# Reading a minibinder interface on a thioredoxin-like protein

The surface covered by the binder lay across two helices of the target and the edge of its sheet, a patch of hydrophobic side chains bordered by charged ones. The target was thioredoxin-like isoform X1 from Bombina bombina, and the binder was a 94-residue minibinder.

Target sequence: MPNNSGVRNGIHTGAELRNELSAARNKLVVVYFSSGKCGPCRLTTPFLNNLEPQMPDVVFINVDTNESEDFIEHFEIKGIPAFFFFRKTTLVYKFEGANTQFLEARINELRHIS

Starting binder: SKKEKKIKEVYEVFDDFDGKALKEVFKEMIKAIKENPDLKKKLFGGSKKSNEIAKKFLKDFLEERKDEGFSEEEKEKLKMDFIFFSMEMRRALN

This is the structural model for those sequences.
């Protein structure tokens, strides 16, 4: 079964991420920076996979920092997991850490802002 | 020049926005590189120092044009576009 759950992955370059942000049009985009070496990501990744089908108005993207360009350096990420929130290719919020309650609250707040 | 051609090719990846501010940043960057060829390596060499130099370049650009009335949304979009551009330039030049 292909894993087309709606959380997007396979982003390796800035251009690829930028294209996804542009294709999302007016939808909130949640970009989740993760790594297989990241302990707290073990809880966060399944949480997002479960949340995504409940929010068809939100685009979720998982970027594996071990398999992609230097997003850590260019986005000045100091800790994984990190979450960057975009609308119309513009960053509207970001935070770092594996607080899924806070994450869900911020997604719900930001998805209702048009 | 060959350097200008590579920079232009990377910029074309980002040509789907209204683009006026980014086009002006692009022109200023090409001019600055022509006047100081070492600047290319400083901007796109892929270190933390390169990121700080790139951020300062954009900050100076915006300060010089502060009376042009850029909204905060426009500034944030330009900052993100410049980050994506820098990532692609680093890849293209390395």
């Amino acid at each position: 079964m292909p894993n087309n759950s709606g959380v997007r992955n396979g982003i390796h370059t800035g251009a690829e991420l930028r294209n996804e942000l542009s294709a999302a049009r007016n939808k909130l985009v949640v970009v989740y920076f993760s790594s297989g070496k990241c302990g707290p990501c073990r809880l966060t990744t399944p949480f997002l996979n479960n949340l995504e089908p409940q929010m068809p108005d939100v685009v979720f993207i998982n970027v594996d920092t071990n398999e992609s360009e230097d997003f850590i350096e260019h986005f000045e990420i100091k800790g994984i997991p990190a979450f960057f929130f975009f609308r119309k290719t513009t960053l509207v919020y970001k935070f770092e850490g594996a607080n899924t309650q806070f994450l869900e609250a911020r997604i719900n707040e930001l998805r209702h802002i048009s | 020049s060959k350097k200008e051609k590579k920079i232009k090719e990377v910029y074309e990846v980002f040509d789907d926005f209204d683009g006026k501010a980014l086009k002006e940043v692009f022109k200023e960057m090409i001019k600055a590189i022509k006047e100081n060829p070492d600047l290319k390596k400083k901007l796109f060499g892929g270190s933390k120092k390169s990121n700080e130099i790139a951020k300062k370049f954009l900050k100076d650009f915006l300060e010089e044009r502060k009376d042009e009335g850029f909204s905060e949304e426009e500034k944030e979009k330009l900052k993100m576009d410049f980050i994506f551009f820098s990532m692609e330039m680093r890849r293209a030049l390395n």

Every structure and outcome here came from computer prediction, with nothing measured at the bench.

The binder's fifth helix lay along the patch, its fourth helix met target Glu73 and Glu76, and a loop reached target Arg18. Each candidate was made from, and compared with, the best design so far, called the template. All mutations were in the binder.

## The loop beside target Arg18

The first candidate had tyrosine in place of Val13, which had grazed target Ala15, and histidine in place of Phe14, which had rested against target Arg18. By the model's reckoning it was a stronger binder, and it became the template. Tyr13 lay against that arginine and hydrogen-bonded to it, while His14 added a backbone hydrogen bond. The pair probably suited a side chain that offers both a packing surface and hydrogen-bond donors.

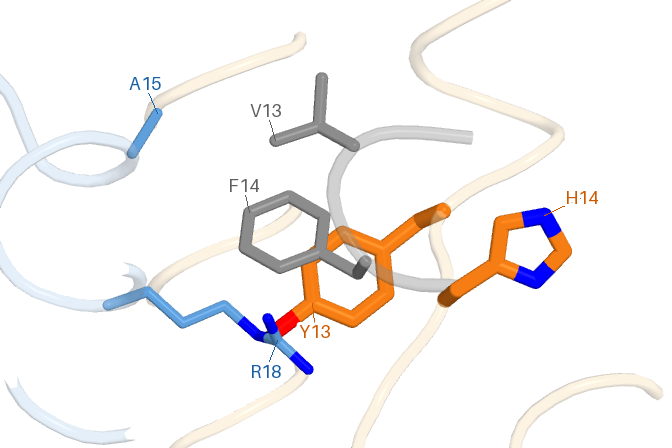
Tyrosine in place of Val13 and histidine in place of Phe14 near target Ala15 and Arg18, with old side chains gray, new ones orange and target residues blue. In every panel, a dashed line is a polar contact in that particular model; some don't hold up in repeat predictions, and the text doesn't count them.

## The fifth helix and the hydrophobic patch

Next came asparagine in place of Asp81, which had brushed target Arg18, and leucine in place of Phe84, which had occupied a pocket formed by target Gly14, Leu17, Arg18, Leu21 and Phe75. Judged against the template, predicted binding was greatly diminished. Asn81 made no lasting contact, and Leu84 reached only target Gly14 and Arg18, suggesting an underfilled pocket.

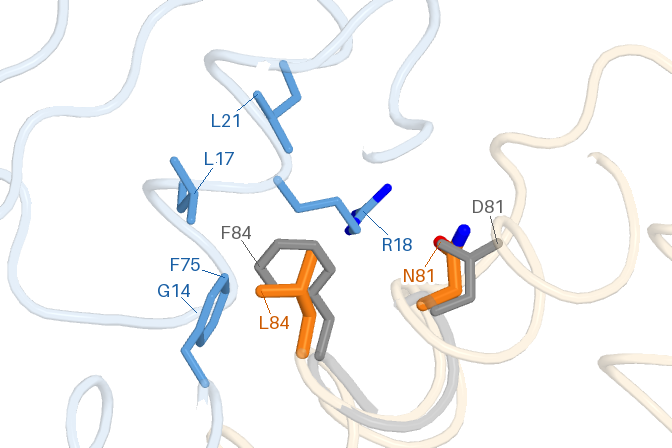
Leucine in place of Phe84 and asparagine in place of Asp81, with target Leu17, Arg18, Leu21 and Phe75.

Leucine in place of Phe84 was then paired with lysine in place of Arg91, which had touched target Thr13 and formed a salt bridge with target Glu69. In the prediction, this seemed to hurt binding badly. Leu84 missed target Leu17 and Leu21, and Lys91 held neither of the arginine's partners despite keeping its charge. Either loss could have mattered.

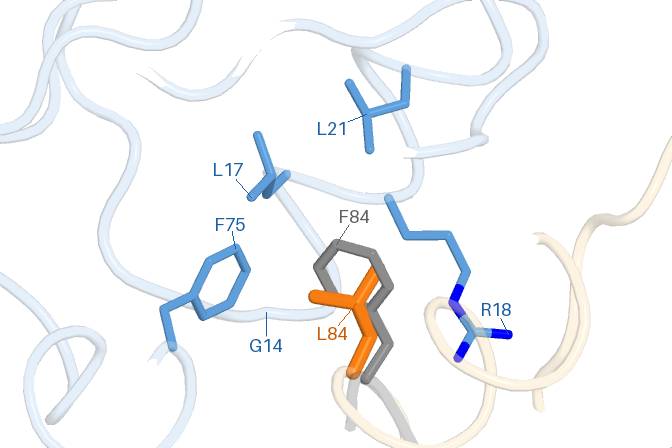
Leucine in place of Phe84 among target Gly14, Leu17, Arg18, Leu21 and Phe75.

Another candidate combined leucine in place of Phe84 with glutamine in place of Lys77, a hydrogen-bond partner of target Thr89. With these installed, the binder was expected to be far inferior. Gln77 preserved the hydrogen bond, whereas Leu84 again fell short of target Leu17 and Leu21, making the pocket the likelier cause.

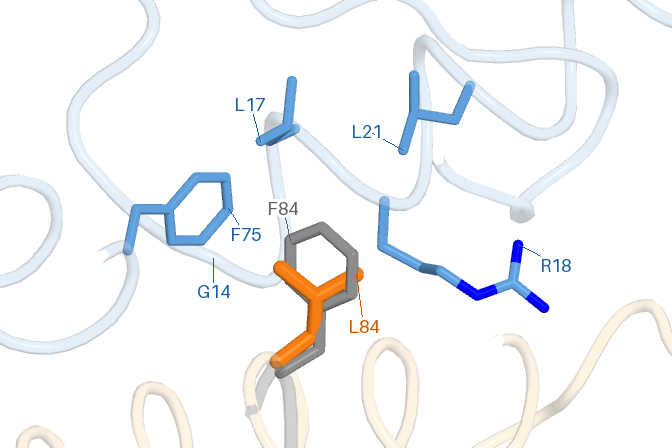
Leucine in place of Phe84, shown with target Leu17, Leu21 and Phe75.

Tryptophan in place of Phe84 brought a larger ring to the pocket, while glycine in place of Arg91 removed the side chain facing target Glu69. Following these mutations, the complex was predicted to be much less stable. Trp84 kept all the pocket contacts, reached target Phe86 and hydrogen-bonded to the backbone of target Thr89; Gly91 made no steady contact. The ring may have been too bulky, but the lost salt bridge or glycine's tendency to loosen helices could equally have been responsible.

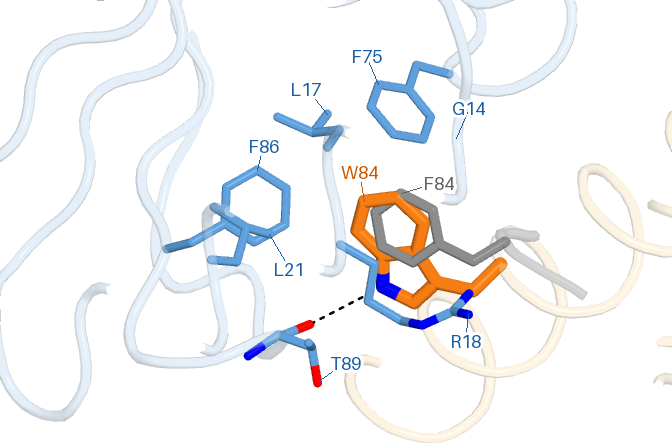
Tryptophan in place of Phe84, with target Leu17, Leu21, Phe75, Phe86 and Thr89.

Earlier in the same helix, aspartate went in place of binder Glu76, which had leaned on target Leu91, and phenylalanine in place of Lys79, which had no regular partner. The model rated this variant about as good a binder as the template, which was retained. Neither new residue engaged the target, so that particular contact with Leu91 was probably worth little.

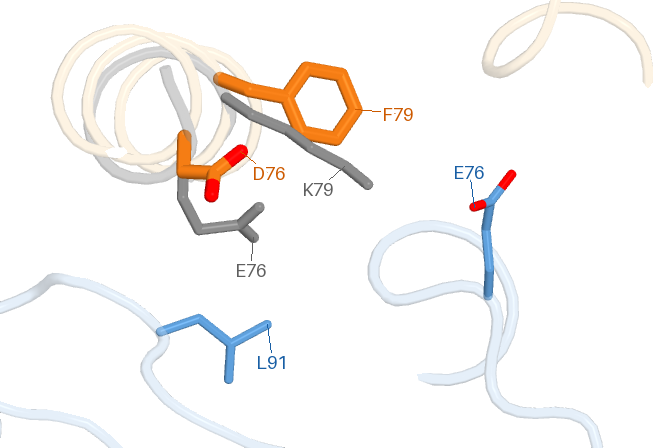
Aspartate in place of binder Glu76 and phenylalanine in place of Lys79, near target Glu76 and Leu91.

## The acidic rim and the flanks of the pocket

Histidine in place of Lys55, in the fourth helix, came with tyrosine in place of Met87, in the fifth. The lysine had formed a salt bridge with target Glu76, and the methionine had nestled among target Gly14, Phe71 and His74. Relative to the template, computed binding fell sharply. The binder could not be placed reliably, so no new contacts could be read; a rigid ring fitting poorly where a flexible chain had lain was only one possibility.

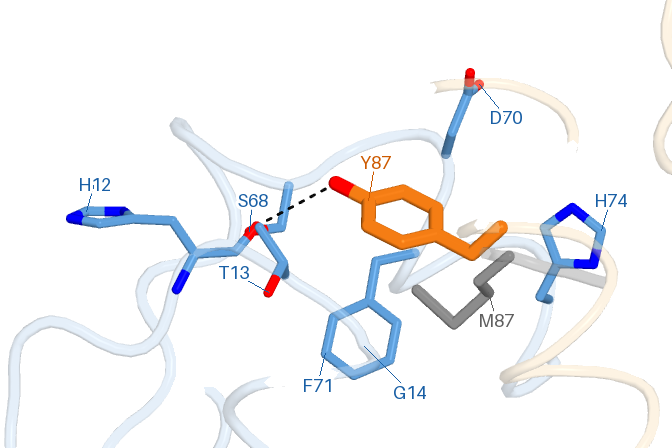
Tyrosine in place of Met87, with target Gly14, Phe71 and His74.

The next mutations were phenylalanine in place of Tyr13, which had hydrogen-bonded to target Arg18, and glutamine in place of Glu88, which had hydrogen-bonded to the backbone of target Ala15. They seemed neutral for predicted binding and were not kept. Both hydrogen bonds disappeared while both residues stayed against their partners, suggesting that neither bond was essential.

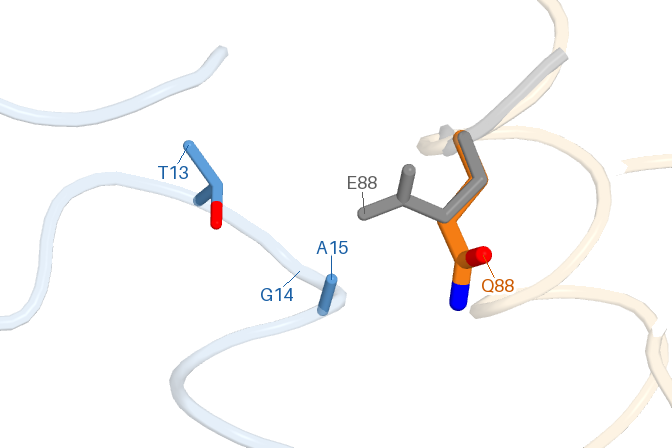
Glutamine in place of Glu88 beside target Thr13, Gly14 and Ala15.

Arginine in place of Lys55, the partner of target Glu76, accompanied alanine in place of Ile83, which had covered target His74 and Phe75. With both installed, the binder was predicted to be inferior. Arg55 formed salt bridges with target Glu73 and Glu76, but binder Arg90 lost its own bridge to Glu73. Ala83 still touched both rings, though presumably burying less of them, and the rearranged charges may not have compensated.

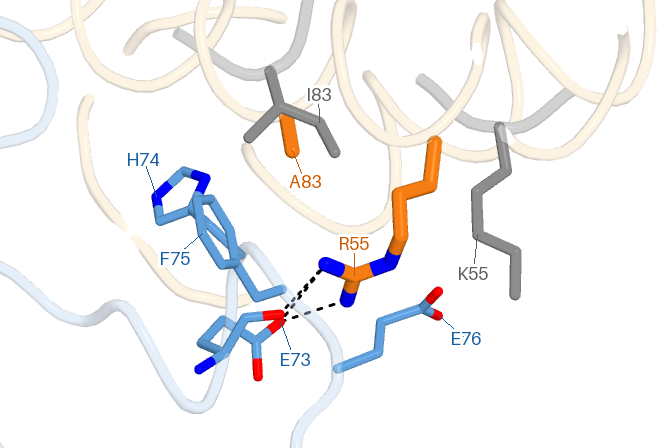
Arginine in place of Lys55 and alanine in place of Ile83, with target Glu73, His74, Phe75 and Glu76.

Glutamate then went in place of both Asp15, a loop residue that had skimmed target Arg18, and Lys55, opposite target Glu76. Following these mutations, the modelled complex was less stable. Glu15 found no steady partner, and Glu55 set a negative charge near target Glu76. Turning attraction into repulsion was the likely cost.

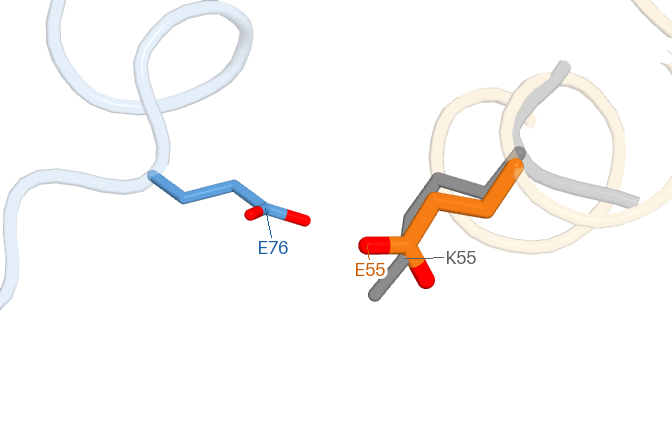
Glutamate in place of Lys55 opposite target Glu76.

Threonine in place of binder Glu73, in marginal contact with target Thr90, was tried with leucine in place of Met87, the neighbour of target Gly14, Phe71 and His74. By the model's estimate, this was a weaker binder. Both positions kept their partners, so the contacts did not explain the decline.

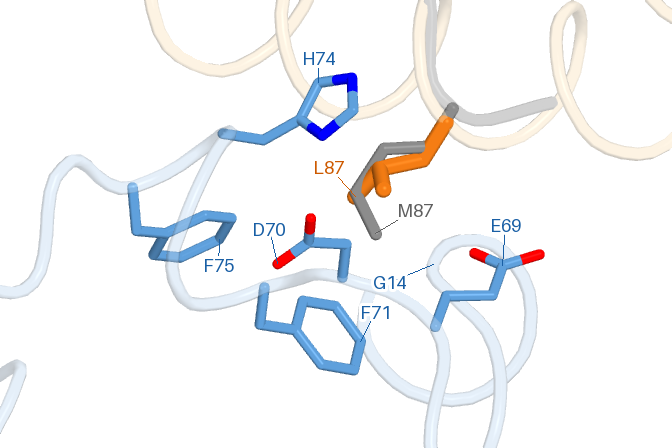
Leucine in place of Met87 among target Gly14, Phe71 and His74.

## The binder's periphery and the target's sheet edge

Asparagine in place of Gly19, in a loop, and lysine in place of Glu24, in the second helix, altered positions with no sustained target contact. Judged against the template, the pair conferred improved predicted binding, and both were carried forward. Neither new residue engaged the target, leaving the gain unexplained by contacts. An indirect effect on loop shape or overall charge was conceivable.

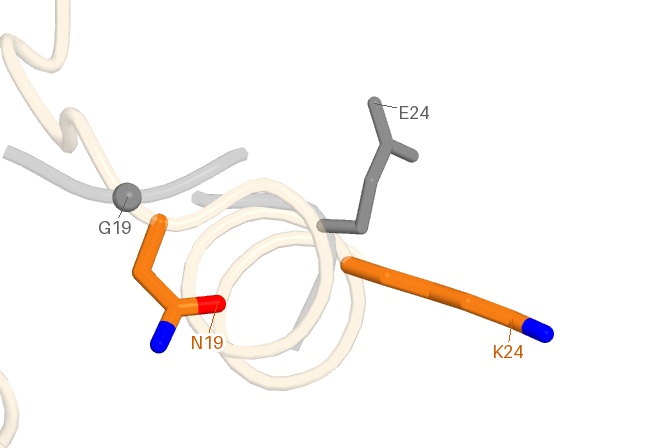
Asparagine in place of Gly19 and lysine in place of Glu24, with no target residue near enough to show.

Leucine in place of binder Glu76, which now lay against target Thr90 and Leu91, came with histidine in place of Met80, which had touched target Phe75, Phe86 and Leu91. This appeared to hurt computed binding severely. Leu76 retained only target Leu91, and His80 lost target Phe86. A polar ring was plausibly a poor substitute for methionine in this hydrophobic cluster, although the two effects were not separated.

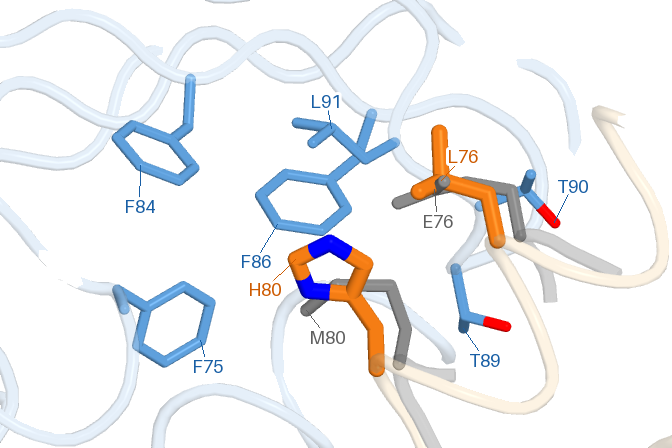
Histidine in place of Met80 and leucine in place of binder Glu76, with target Phe75, Phe86, Thr90 and Leu91.

## The polar border and the central pocket

Asparagine in place of Lys55 removed the charge paired with target Glu76, and aspartate in place of Glu88 shortened a side chain resting on target Ala15. With these installed, the binder was predicted to be superior, and it became the template. Asn55 hydrogen-bonded to target Glu76, Asp88 only grazed target Ala15, and binder Met87 gained contact with target Glu69. A neutral donor apparently sufficed at position 55, though neither mutation could be credited alone.

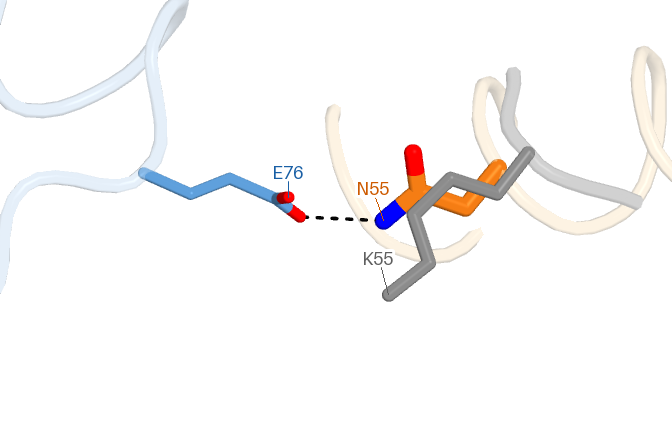
Asparagine in place of Lys55 beside target Glu76.

Leucine was next put in place of both Asn51, which had hydrogen-bonded to the backbone of target Glu73, and Phe84, in the pocket. The resulting complex was computed to be far less stable. Leu51 touched target Glu73 and His74 without that bond, Leu84 missed target Leu17 and Leu21, and binder Tyr13 and His14 let go of target Arg18. Losses at both border and pocket probably contributed.

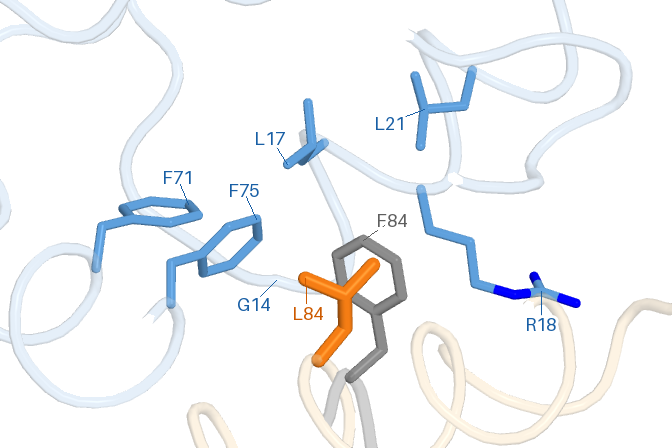
Leucine in place of Phe84, with target Leu17, Leu21, Phe71 and Phe75.

Lysine in place of Asn55, the hydrogen-bond partner of target Glu76, restored an original residue alongside leucine in place of Phe84. The model reckoned this a much weaker binder. The salt bridge to target Glu76 returned, but Leu84 lacked target Leu17 and Leu21, and binder Tyr13 and Asp16 lost target Arg18. A restored charge pair seemingly could not offset those losses.

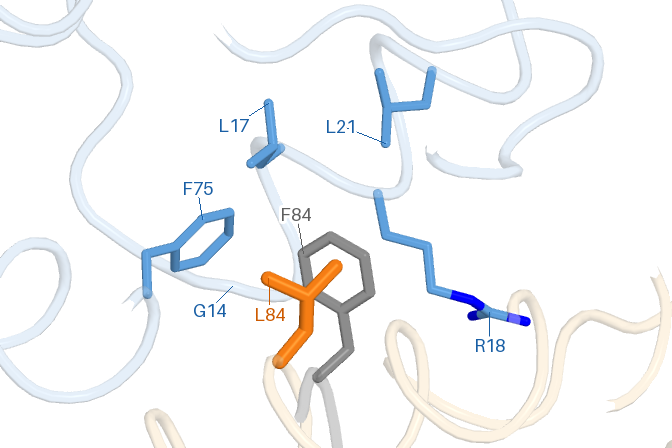
Leucine in place of Phe84 near target Leu17, Arg18 and Leu21.

Asparagine in place of Asp81 and leucine in place of Phe84 were also tried on this template, where the aspartate formed a salt bridge with target Arg18. By comparison, predicted binding was greatly reduced. Asn81 only brushed the arginine, and Leu84 again missed target Leu17 and Leu21, so both charge pairing and pocket filling probably suffered.

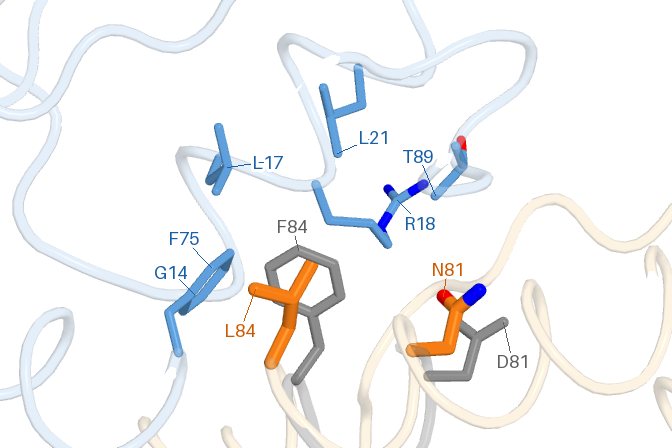
Leucine in place of Phe84 and asparagine in place of Asp81, with target Leu17, Arg18, Leu21 and Thr89.

Glutamine in place of His14, which had made a backbone hydrogen bond with target Arg18, was combined with isoleucine in place of the pocket residue Phe84. The pair seemed to damage modelled binding heavily. Gln14 had no stable contact, binder Tyr13 and Asp16 lost the arginine too, and Ile84 touched only target Gly14. Its short, branched side chain probably could not reach into the pocket.

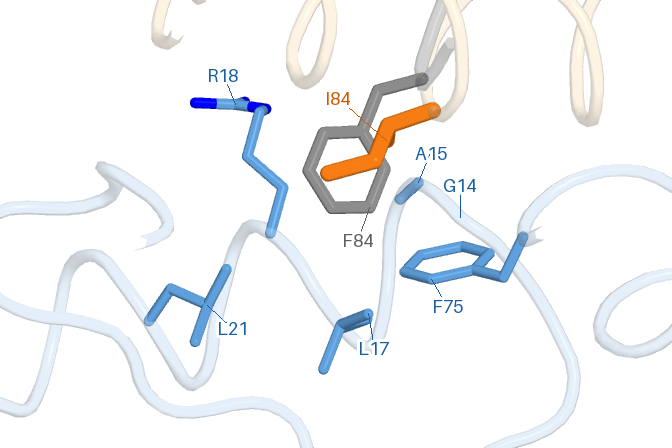
Isoleucine in place of Phe84, with target Gly14, Leu17, Arg18, Leu21 and Phe75.

## The interface as a whole

The best design carried tyrosine in place of Val13, histidine in place of Phe14, asparagine in place of Gly19, lysine in place of Glu24, asparagine in place of Lys55 and aspartate in place of Glu88. It was predicted to bind far better than the starting binder, with a confidently modelled interface.

Final binder: SKKEKKIKEVYEYHDDFDNKALKKVFKEMIKAIKENPDLKKKLFGGSKKSNEIANKFLKDFLEERKDEGFSEEEKEKLKMDFIFFSMDMRRALN

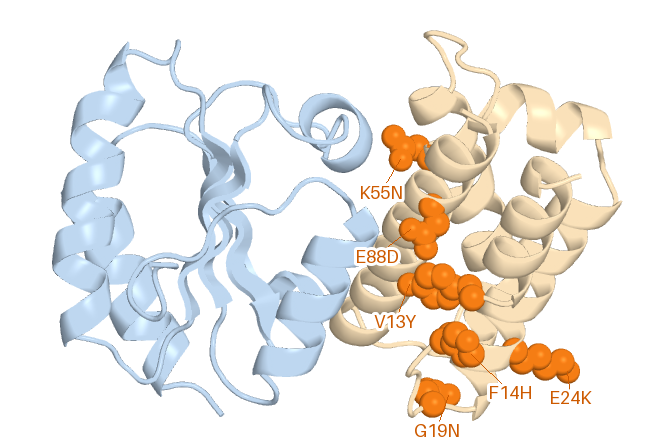
The whole final complex, with the target pale blue, the binder pale orange and side chains that differ from the start as orange spheres.

The predictions favored a hydrophobic face on the binder's fifth helix, centred on Phe84, whose ring reached target Leu17 and Leu21. Every candidate with leucine, isoleucine or tryptophan there fared far worse, although each carried a second mutation. Around it, they favored flexible methionines at binder positions 80 and 87 and isoleucine at 83. Candidates with histidine at 80, alanine at 83, or leucine or tyrosine at 87 lost ground, again as parts of pairs.

At the border, the predictions favored surrounding target Arg18 with an aromatic residue at binder position 13, the neighbouring loop and Asp81. They also favored keeping binder Asn51 by target Glu73 and binder Arg91 by target Glu69, though neither was tested alone. Opposite target Glu76, binder position 55 was served by a hydrogen-bond donor such as asparagine; a positive charge appeared optional there, and a negative one was best avoided.